User: Which surface of the target, a family IB HAD hydrolase from Candida/Metschnikowiaceae, does this nanobody cover?

Target: MAQAARTARVVVMDWDETITKRDTTALVAQTAYRCKSGLTDFSHYTKIYMDAYNMYLAKWLERNNLEQEIEFQRGLKEVEMTLISAIERDGLFKGLTKGDLAESANAVEIQPGFVEFVKKIQNESPLYILSVNWSRTLIEAALQRAGVTGITVLANELEFHGNVSTGHFESDIDIRTGCDKIVELRKIKEKHGLAVIYVGDSSGDVLPIIEADTGVVIEGGRATKYIEALGYTVDNVENKTGIVPGIYGASWKQLLHLW

Starting nanobody: QLQLQESGPGLVKPSETLSLTCTVSGGSISDDIYVWSWIRQPPGKGLEWIGHIIDSESTSYNPSLENRVTISVDTSKNQFSLKLSSVTAADTAVYYCARGSSFSPISDLDDYRGQGTLVTVSS

Modelled complex:
């Protein structure tokens, strides 16, 4: 028991642009346009989000420490919910089926090395995806198509009555910001009593990367500059012989080799 | 690899029009899942969103600037441009062009942001 706890680790991974090559939230949105007619242009929702985000960002002069980043991420929830409220008001997703969302998973492209990494470690470590994405159904379908099993997916989801979306999001999970991510990360750590590795790519991952026992910015990820602006160091894994506490940049292949 | 490069004059006289062009390589400006933006950073201040263009057609502008801003696209050259009229010293800033995903924060655009070009408004 004690030996397994010291050698076993929980791996928690962001989805979009960490596991996938591209953001897949747009694929969730585009499912409505593939399956329904008479909708407001896709750009309408892009504008709602980007206008709200940019007005919020304009209020922030600097983020130079962890407390400021936490406040920034906490306030972003209202920005995210502005878009979500518009989607629900319009019923954008109303009438979609789980099959419609699963079909959109065909367009998901997986980062090189990810599948190999999971297959190597899945019998030794609990695996989680922790995502602000809108469709757990899409994520799970993409994993199934990639032949990946054994990952617990924590993401937002549409509310379904039977197989059909009501146009609302489920209320029992609500992961919209980096602050929401660190709440879930702490629950995962408490549940397993193990060291936690978090893998992410972007500003929404800054808080969970810093919170984890080992934080990883996936190669090509944008989070490094934000983490360093807060006074943390993101190291190179070439000088490491194993996975130890700290914050690192790494590819999936490099993580596998260090495991 | 996607690259964005700002070009245009670094010095503009007050009351004239600031004009910048962003050249995109390693990607297509016509890809409809992306948002193409102009942002700026005045000396000692945070980033300010100027505006963006979506789907090569739909523009949105910062309300504080919208009377003076035009963003346009030249799909044949894979470029988008900024014009800011009637400039004053307050418009002195480093100007960046950037690409974002439809629902990603603009602050995540460091890998998809140009190097920036300083534009000084001075008589």
């Amino acid at each position: 028991m004690a030996q397994a706890a010291r050698t076993a680790r929980v791996v928690v991974m962001d989805w979009d642009e960490t596991i996938t090559k591209r953001d897949t939230t747009a694929l969730v949105a585009q499912t409505a346009y593939r399956c329904k007619s008479g909708l407001t242009d896709f750009s309408h929702y892009t504008k709602i989000y980007m206008d709200a985000y940019n007005m919020y960002l304009a209020k922030w002069l600097e983020r130079n420490n962890l407390e400021q980043e936490i406040e920034f991420q906490r306030g972003l929830k209202e920005v995210e919910m502005t878009l979500i409220s518009a989607i629900e008001r319009d019923g954008l997703f109303k009438g979609l089926t789980k099959g419609d969302l699963a079909e959109s998973a065909n367009a998901v492209e997986i980062q090189p090395g990810f599948v190999e990494f999971v297959k190597k470690i899945q019998n030794e470590s609990p695996l989680y995806i922790l995502s602000v994405n809108w469709s757990r159904t899409l994520i799970e379908a993409a994993l199934q198509r990639a032949g990946v099993t054994g990952i617990t997916v924590l993401a937002n989801e549409l509310e379904f009555h039977g197989n059909v979306s009501t146009g609302h999001f489920e209320s029992d999970i609500d992961i919209r910001t980096g602050c929401d991510k660190i709440v879930e990360l702490r629950k995962i750590k408490e549940k397993h009593g193990l060291a936690v590795i978090y893998v992410g790519d972007s500003s929404g991952d800054v808080l969970p990367i810093i919170e984890a026992d080992t934080g990883v910015v996936i190669e090509g990820g944008r989070a490094t500059k934000y983490i360093e602006a807060l006074g943390y160091t993101v190291d190179n894994v070439e000088n490491k012989t194993g996975i130890v506490p700290g914050i690192y940049g790494a590819s999936w292949k490099q993580l596998l080799h260090l495991w | 690899q996607l690259q964005l490069q700002e070009s245009g004059p670094g010095l503009v006289k007050p009351s004239e029009t600031l004009s910048l062009t962003c050249t995109v390589s390693g990607g297509s400006i016509s890809d409809d899942i992306y948002v193409w933006s102009w942002i700026r950073q005045p000396p000692g201040k945070g980033l300010e969103w100027i505006g963006h263009i979506i789907d090569s057609e739909s523009t949105s502008y910062n309300p504080s600037l919208e009377n003076r801003v035009t963003i346009s696209v030249d799909t044949s050259k894979n470029q988008f441009s900024l014009k800011l009229s009637s400039v004053t010293a307050a418009d002195t800033a480093v100007y960046y062009c950037a690409r974002g995903s439809s629902f990603s924060p603009i602050s995540d655009l460091d890998d998809y942001r140009g190097q920036g070009t300083l534009v000084t408004v001075s008589s």

Model: It covers a helical face around target Ala26, Phe42, Met50 and Asn54, and reaches Asp23, Ser203 and Arg222, mostly through CDR3. Numbering is sequential along each chain. All structures and binding effects here are computed, not measured.

User: With F103Y, does the binder hold the target more firmly?

Model: No, it is predicted to hold about as firmly. Either ring at this CDR3 position rests against target Ala26, Ala29 and Phe42, so the hydroxyl seems to add little. The starting design remains the baseline.

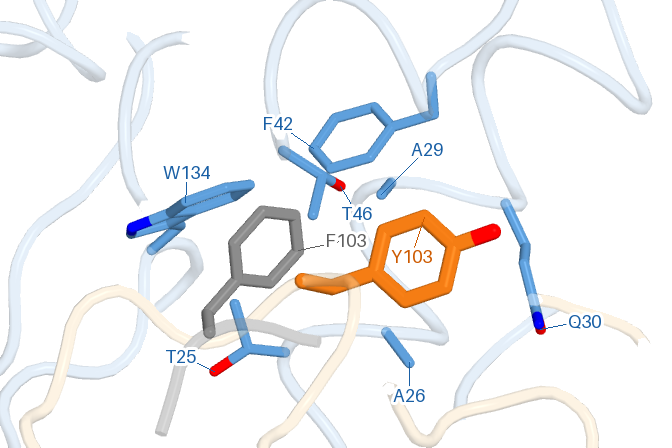
F103Y, with the old side chain gray, the new one orange, and target residues including Ala26 and Phe42 blue. In every panel, a dashed line is a polar contact in that particular model; only those that persist from model to model count as bonds in the text.

User: If it carries D32V+S104I+P105D, does binding get stronger?

Model: No, predicted binding weakens greatly. The original residues only graze target Gln30, Asp23 and Tyr49, respectively. This candidate cannot be placed reliably, so contacts do not explain the loss.

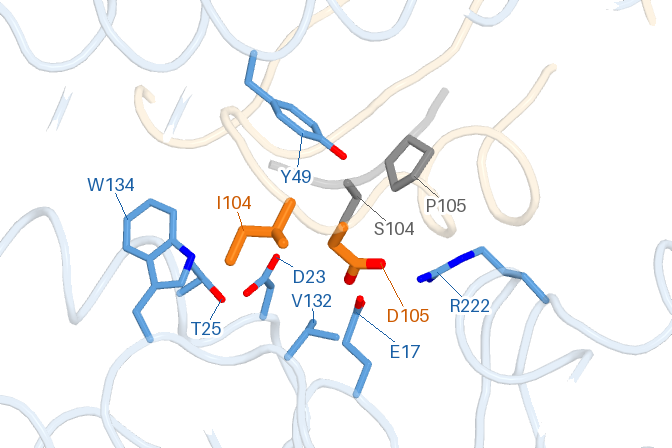
S104I and P105D, laid onto the earlier pose, near target Asp23 and Tyr49.

User: Does swapping the baseline for P105M improve our hit?

Model: No, the predicted change is lateral. Methionine reaches target Glu80, Leu83, Ile84 and Trp134, and its backbone hydrogen-bonds to Tyr49. Binder Asp108 loses its bond to the backbone of target Ser203, perhaps offsetting that.

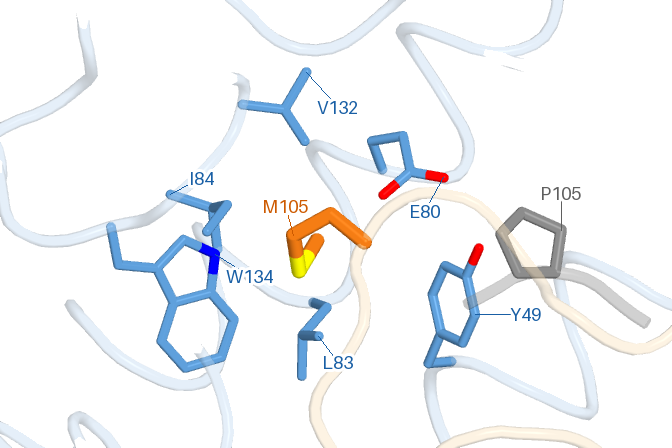
P105M near target Leu83 and Trp134, with the old binder laid onto the new pose.

User: Briefly: Y34I+S104T+P105L and binding?

Model: It impairs predicted binding. CDR1's Tyr34 originally brushes target Arg22, and the other two touch just as lightly. No dependable pose emerges, leaving the cause unclear.

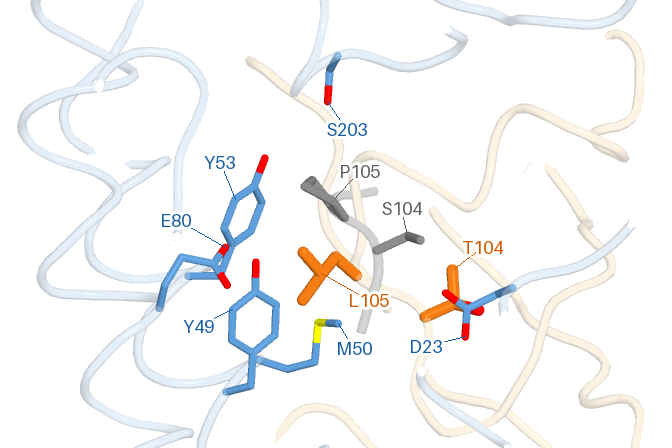
P105L and S104T with target Asp23 and Tyr49.

User: Does F103Y+I106S+L109P enhance binding?

Model: Yes, it enhances predicted binding and becomes the baseline. The pose shifts: position 106 releases target Met50, while Pro109 settles against Met50 and Tyr53, where leucine has no steady contact. Binder Arg99 gains a salt bridge to target Glu17, and Tyr103 keeps its partners. Proline may stiffen the loop, but no single replacement can take the credit.

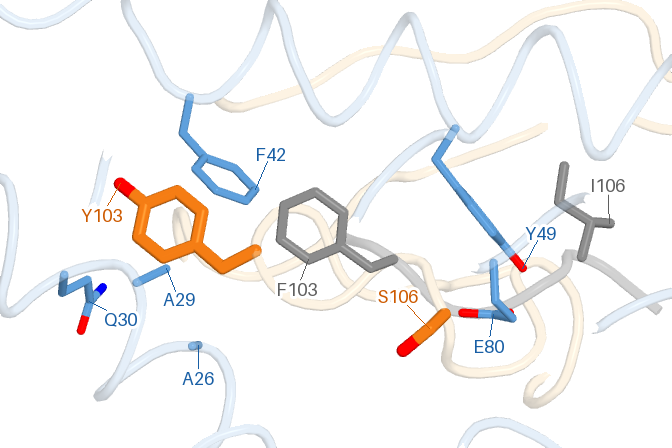
F103Y and I106S near target Phe42 and Glu80, with the old binder laid onto the new pose.

User: With P105Q+S107V+D111N, is the hold firmer?

Model: No, it is predicted to be looser. Gln105 trades packing on target Tyr49 and Leu83 for a hydrogen bond to Gln73, and Val107 hardly engages. Asn111 bonds to target Tyr226 but drops the bonds to Ser203 and Lys225. Any of these losses may matter.

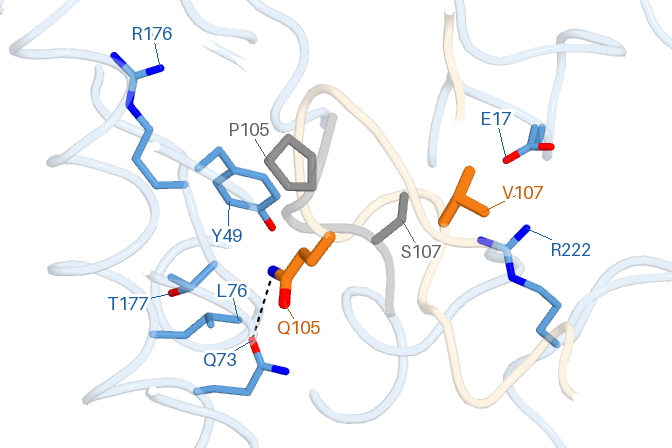
P105Q and S107V near target Tyr49, Gln73 and Glu17, with the old binder laid onto the new pose.

User: If the binder carries S104G, does binding strengthen?

Model: Yes, modelled binding strengthens, and this candidate becomes the baseline. Serine's contacts with target Asp23 and Thr25 give way to a backbone hydrogen bond to Tyr49, previously made by binder Pro105. Binder Ser106 takes over the Asp23 bond. Glycine's flexibility may let the loop settle better.

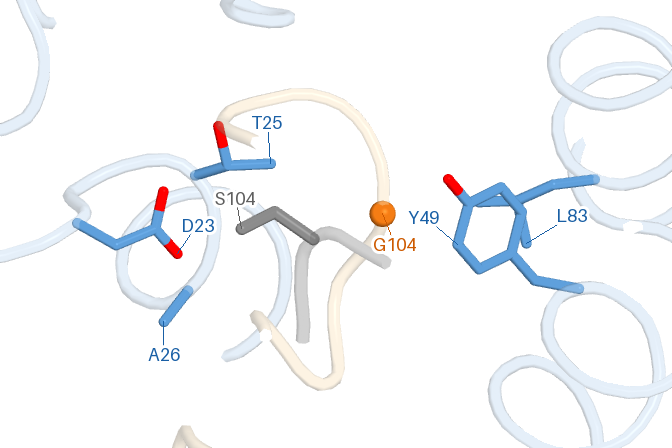
S104G near target Asp23, Thr25 and Tyr49.

User: Is D110Y an improvement on that baseline?

Model: Yes, a predicted improvement, and it carries forward. Aspartate bonds to target Tyr53 and, through its backbone, Tyr226. Tyrosine instead lies across target Met50, Tyr53 and Leu57 and hydrogen-bonds to Asn54. A ring with a polar tip plausibly suits this largely hydrophobic helix face.

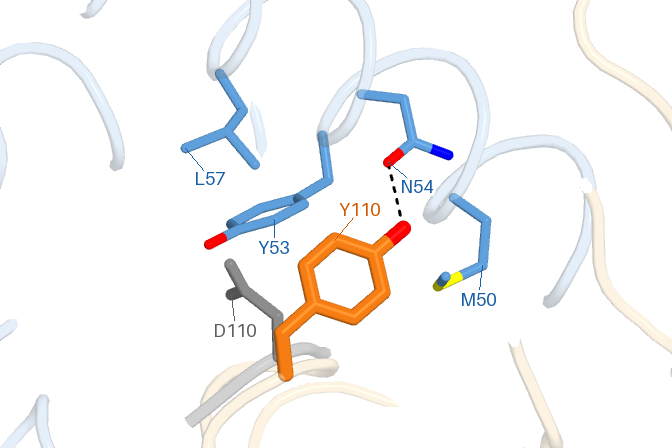
D110Y beside target Met50, Tyr53, Asn54 and Leu57.

User: Briefly: Y110M and binding?

Model: It severely impairs predicted binding. Methionine retains target Tyr53 but loses Met50, Leu57 and the Asn54 bond, suggesting that hydrophobicity alone is insufficient here.

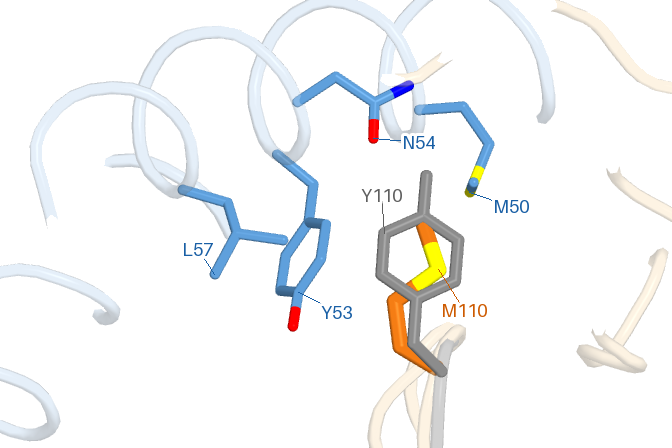
Y110M beside target Tyr53, Asn54 and Leu57.

User: Does S107T+Y110F enhance binding?

Model: No, it reduces computed binding. Thr107 gains a bond to the backbone of target Gly204. Phenylalanine preserves the ring's packing but cannot bond to target Asn54, and binder Asp111 loses its bond to target Tyr226. The missing hydroxyl is a plausible cause, though not isolated.

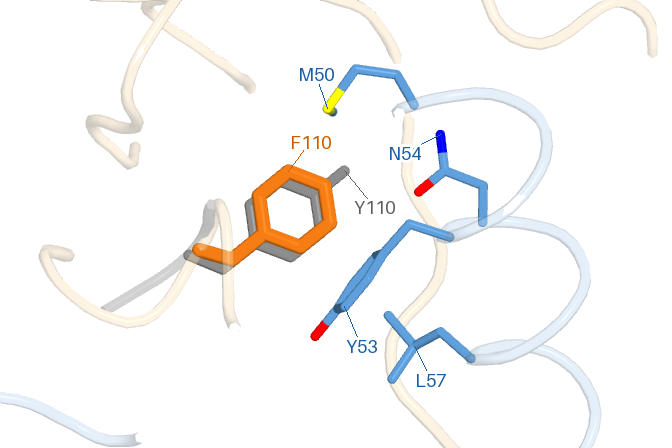
Y110F beside target Met50, Tyr53, Asn54 and Leu57.

User: With S37V+D108N, does the binder grip more firmly?

Model: No, less firmly, by prediction. Position 37 loses a faint touch on target Met50, and position 108 moves from target Tyr53 to Ser203. Binder Ser101 also loses its bond to target Asp23. Either replacement could be responsible.

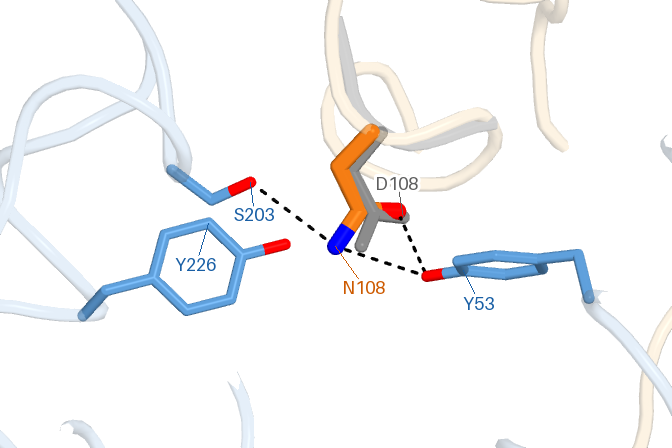
D108N near target Tyr53 and Ser203.

User: If it carries V35W+S106T, does binding get stronger?

Model: No, it is expected to weaken. Tryptophan packs against target Thr46, Lys47 and Met50, where valine scarcely reaches, and Thr106 keeps the bond to target Asp23 while adding Thr25 and Val132. However, binder His52 leaves target Met50, binder Asp111 loses a Ser203 bond, and binder Arg99 nears the like-charged target Arg222. The added bulk may displace useful contacts.

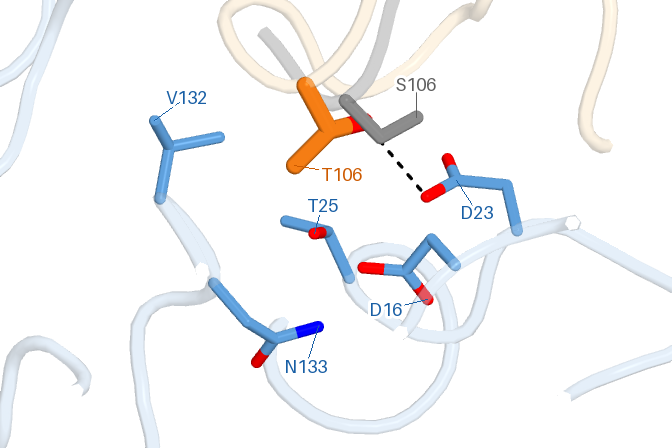
S106T near target Asp23, Thr25 and Val132.

User: Does switching to I33K improve our hit?

Model: No, it is a sideways move in the predictions. This CDR1 position gives up target Ala26 and merely skims Gln30, suggesting that isoleucine's packing is dispensable. The baseline stays.

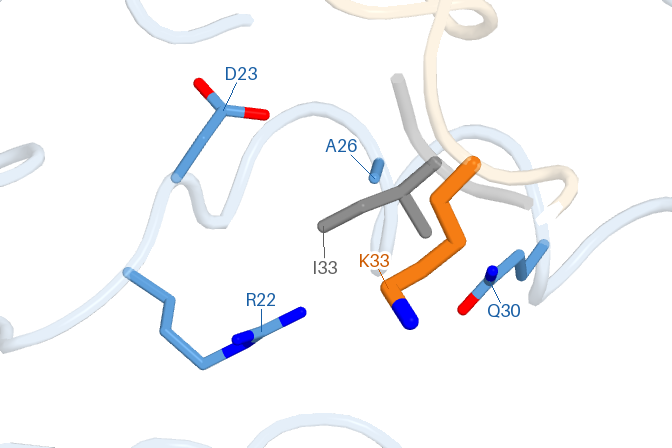
I33K near target Arg22, Ala26 and Gln30.

User: Briefly: D111N and binding?

Model: It impairs modelled binding. Aspartate hydrogen-bonds to target Ser203, Tyr226 and, through its backbone, Lys225, while resting on Arg222. Asparagine, similar in size, keeps only glancing contacts, so the network probably needs the carboxylate.

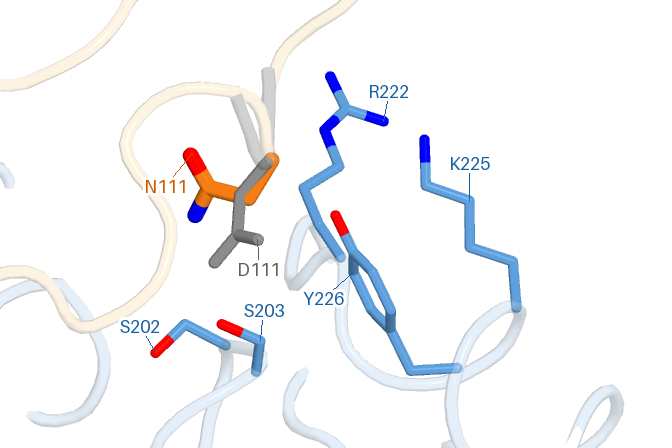
D111N among target Ser203, Arg222, Lys225 and Tyr226.

User: Does Y103M enhance binding?

Model: No, predicted binding is essentially unaltered, so Tyr103 stays. Methionine still covers target Ala26, Ala29 and Phe42, exchanging Thr25 for Gln30. This patch apparently does not require a ring.

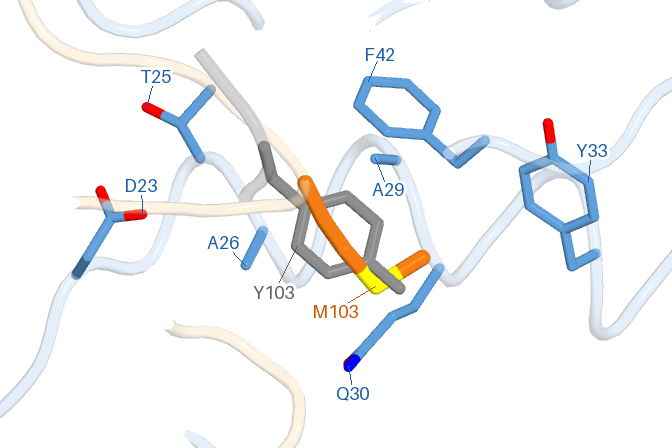
Y103M against target Ala26, Ala29 and Phe42.

User: With I33D+S60D, is the hold firmer?

Model: Yes, it is predicted to be firmer, and both replacements are kept. Asp33 trades packing on target Ala26 for a salt bridge to Arg22 and a hydrogen bond to Gln30, and binder Tyr34 also bonds to Arg22. In CDR2, Asp60 turns a light touch on target Lys47 into a salt bridge, despite the like-charged Asp51 nearby. Charge pairing likely helps, though each replacement's share is unknown.

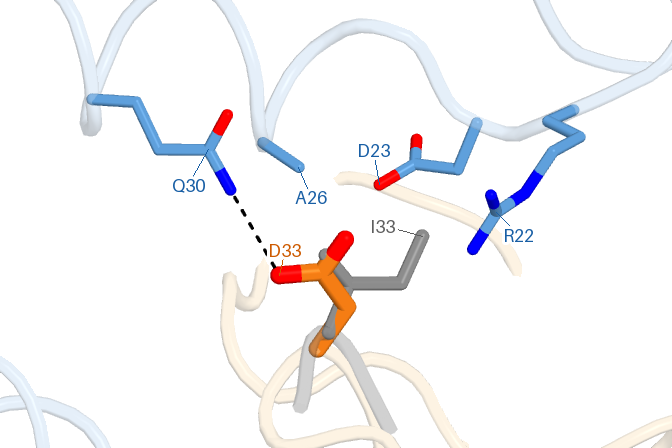
I33D near target Arg22 and Gln30.

User: Which design is best overall?

Model: The one carrying I33D+S60D+F103Y+S104G+I106S+L109P+D110Y. It is predicted to bind far better than the start, with a confidently modelled interface.

Its sequence: QLQLQESGPGLVKPSETLSLTCTVSGGSISDDDYVWSWIRQPPGKGLEWIGHIIDSESTDYNPSLENRVTISVDTSKNQFSLKLSSVTAADTAVYYCARGSSYGPSSDPYDYRGQGTLVTVSS

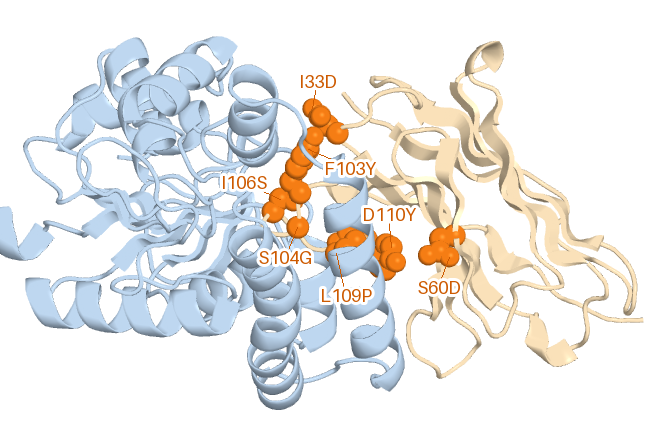
The final complex, with the target pale blue, the binder pale orange and side chains that differ from the start as orange spheres.

User: What does this target want from a binder?

Model: The predictions favor an interface carried by CDR3: tyrosine at 110 against target Tyr53, Asn54 and Leu57, aspartate at 111 for target Ser203 and Tyr226, and an aromatic residue or methionine at 103 over target Ala26 and Phe42. They also favor glycine at 104. Within combined replacements, they support serine at 106, proline at 109, and acidic side chains at 33 and 60 facing target Arg22 and Lys47.

They disfavor methionine at 110 and asparagine at 111 and, less certainly, removing the hydroxyl at 110, adding bulk at 35 and 106, or replacing 104 and 105 together. Extra contacts seem to be worth little when they disturb existing ones.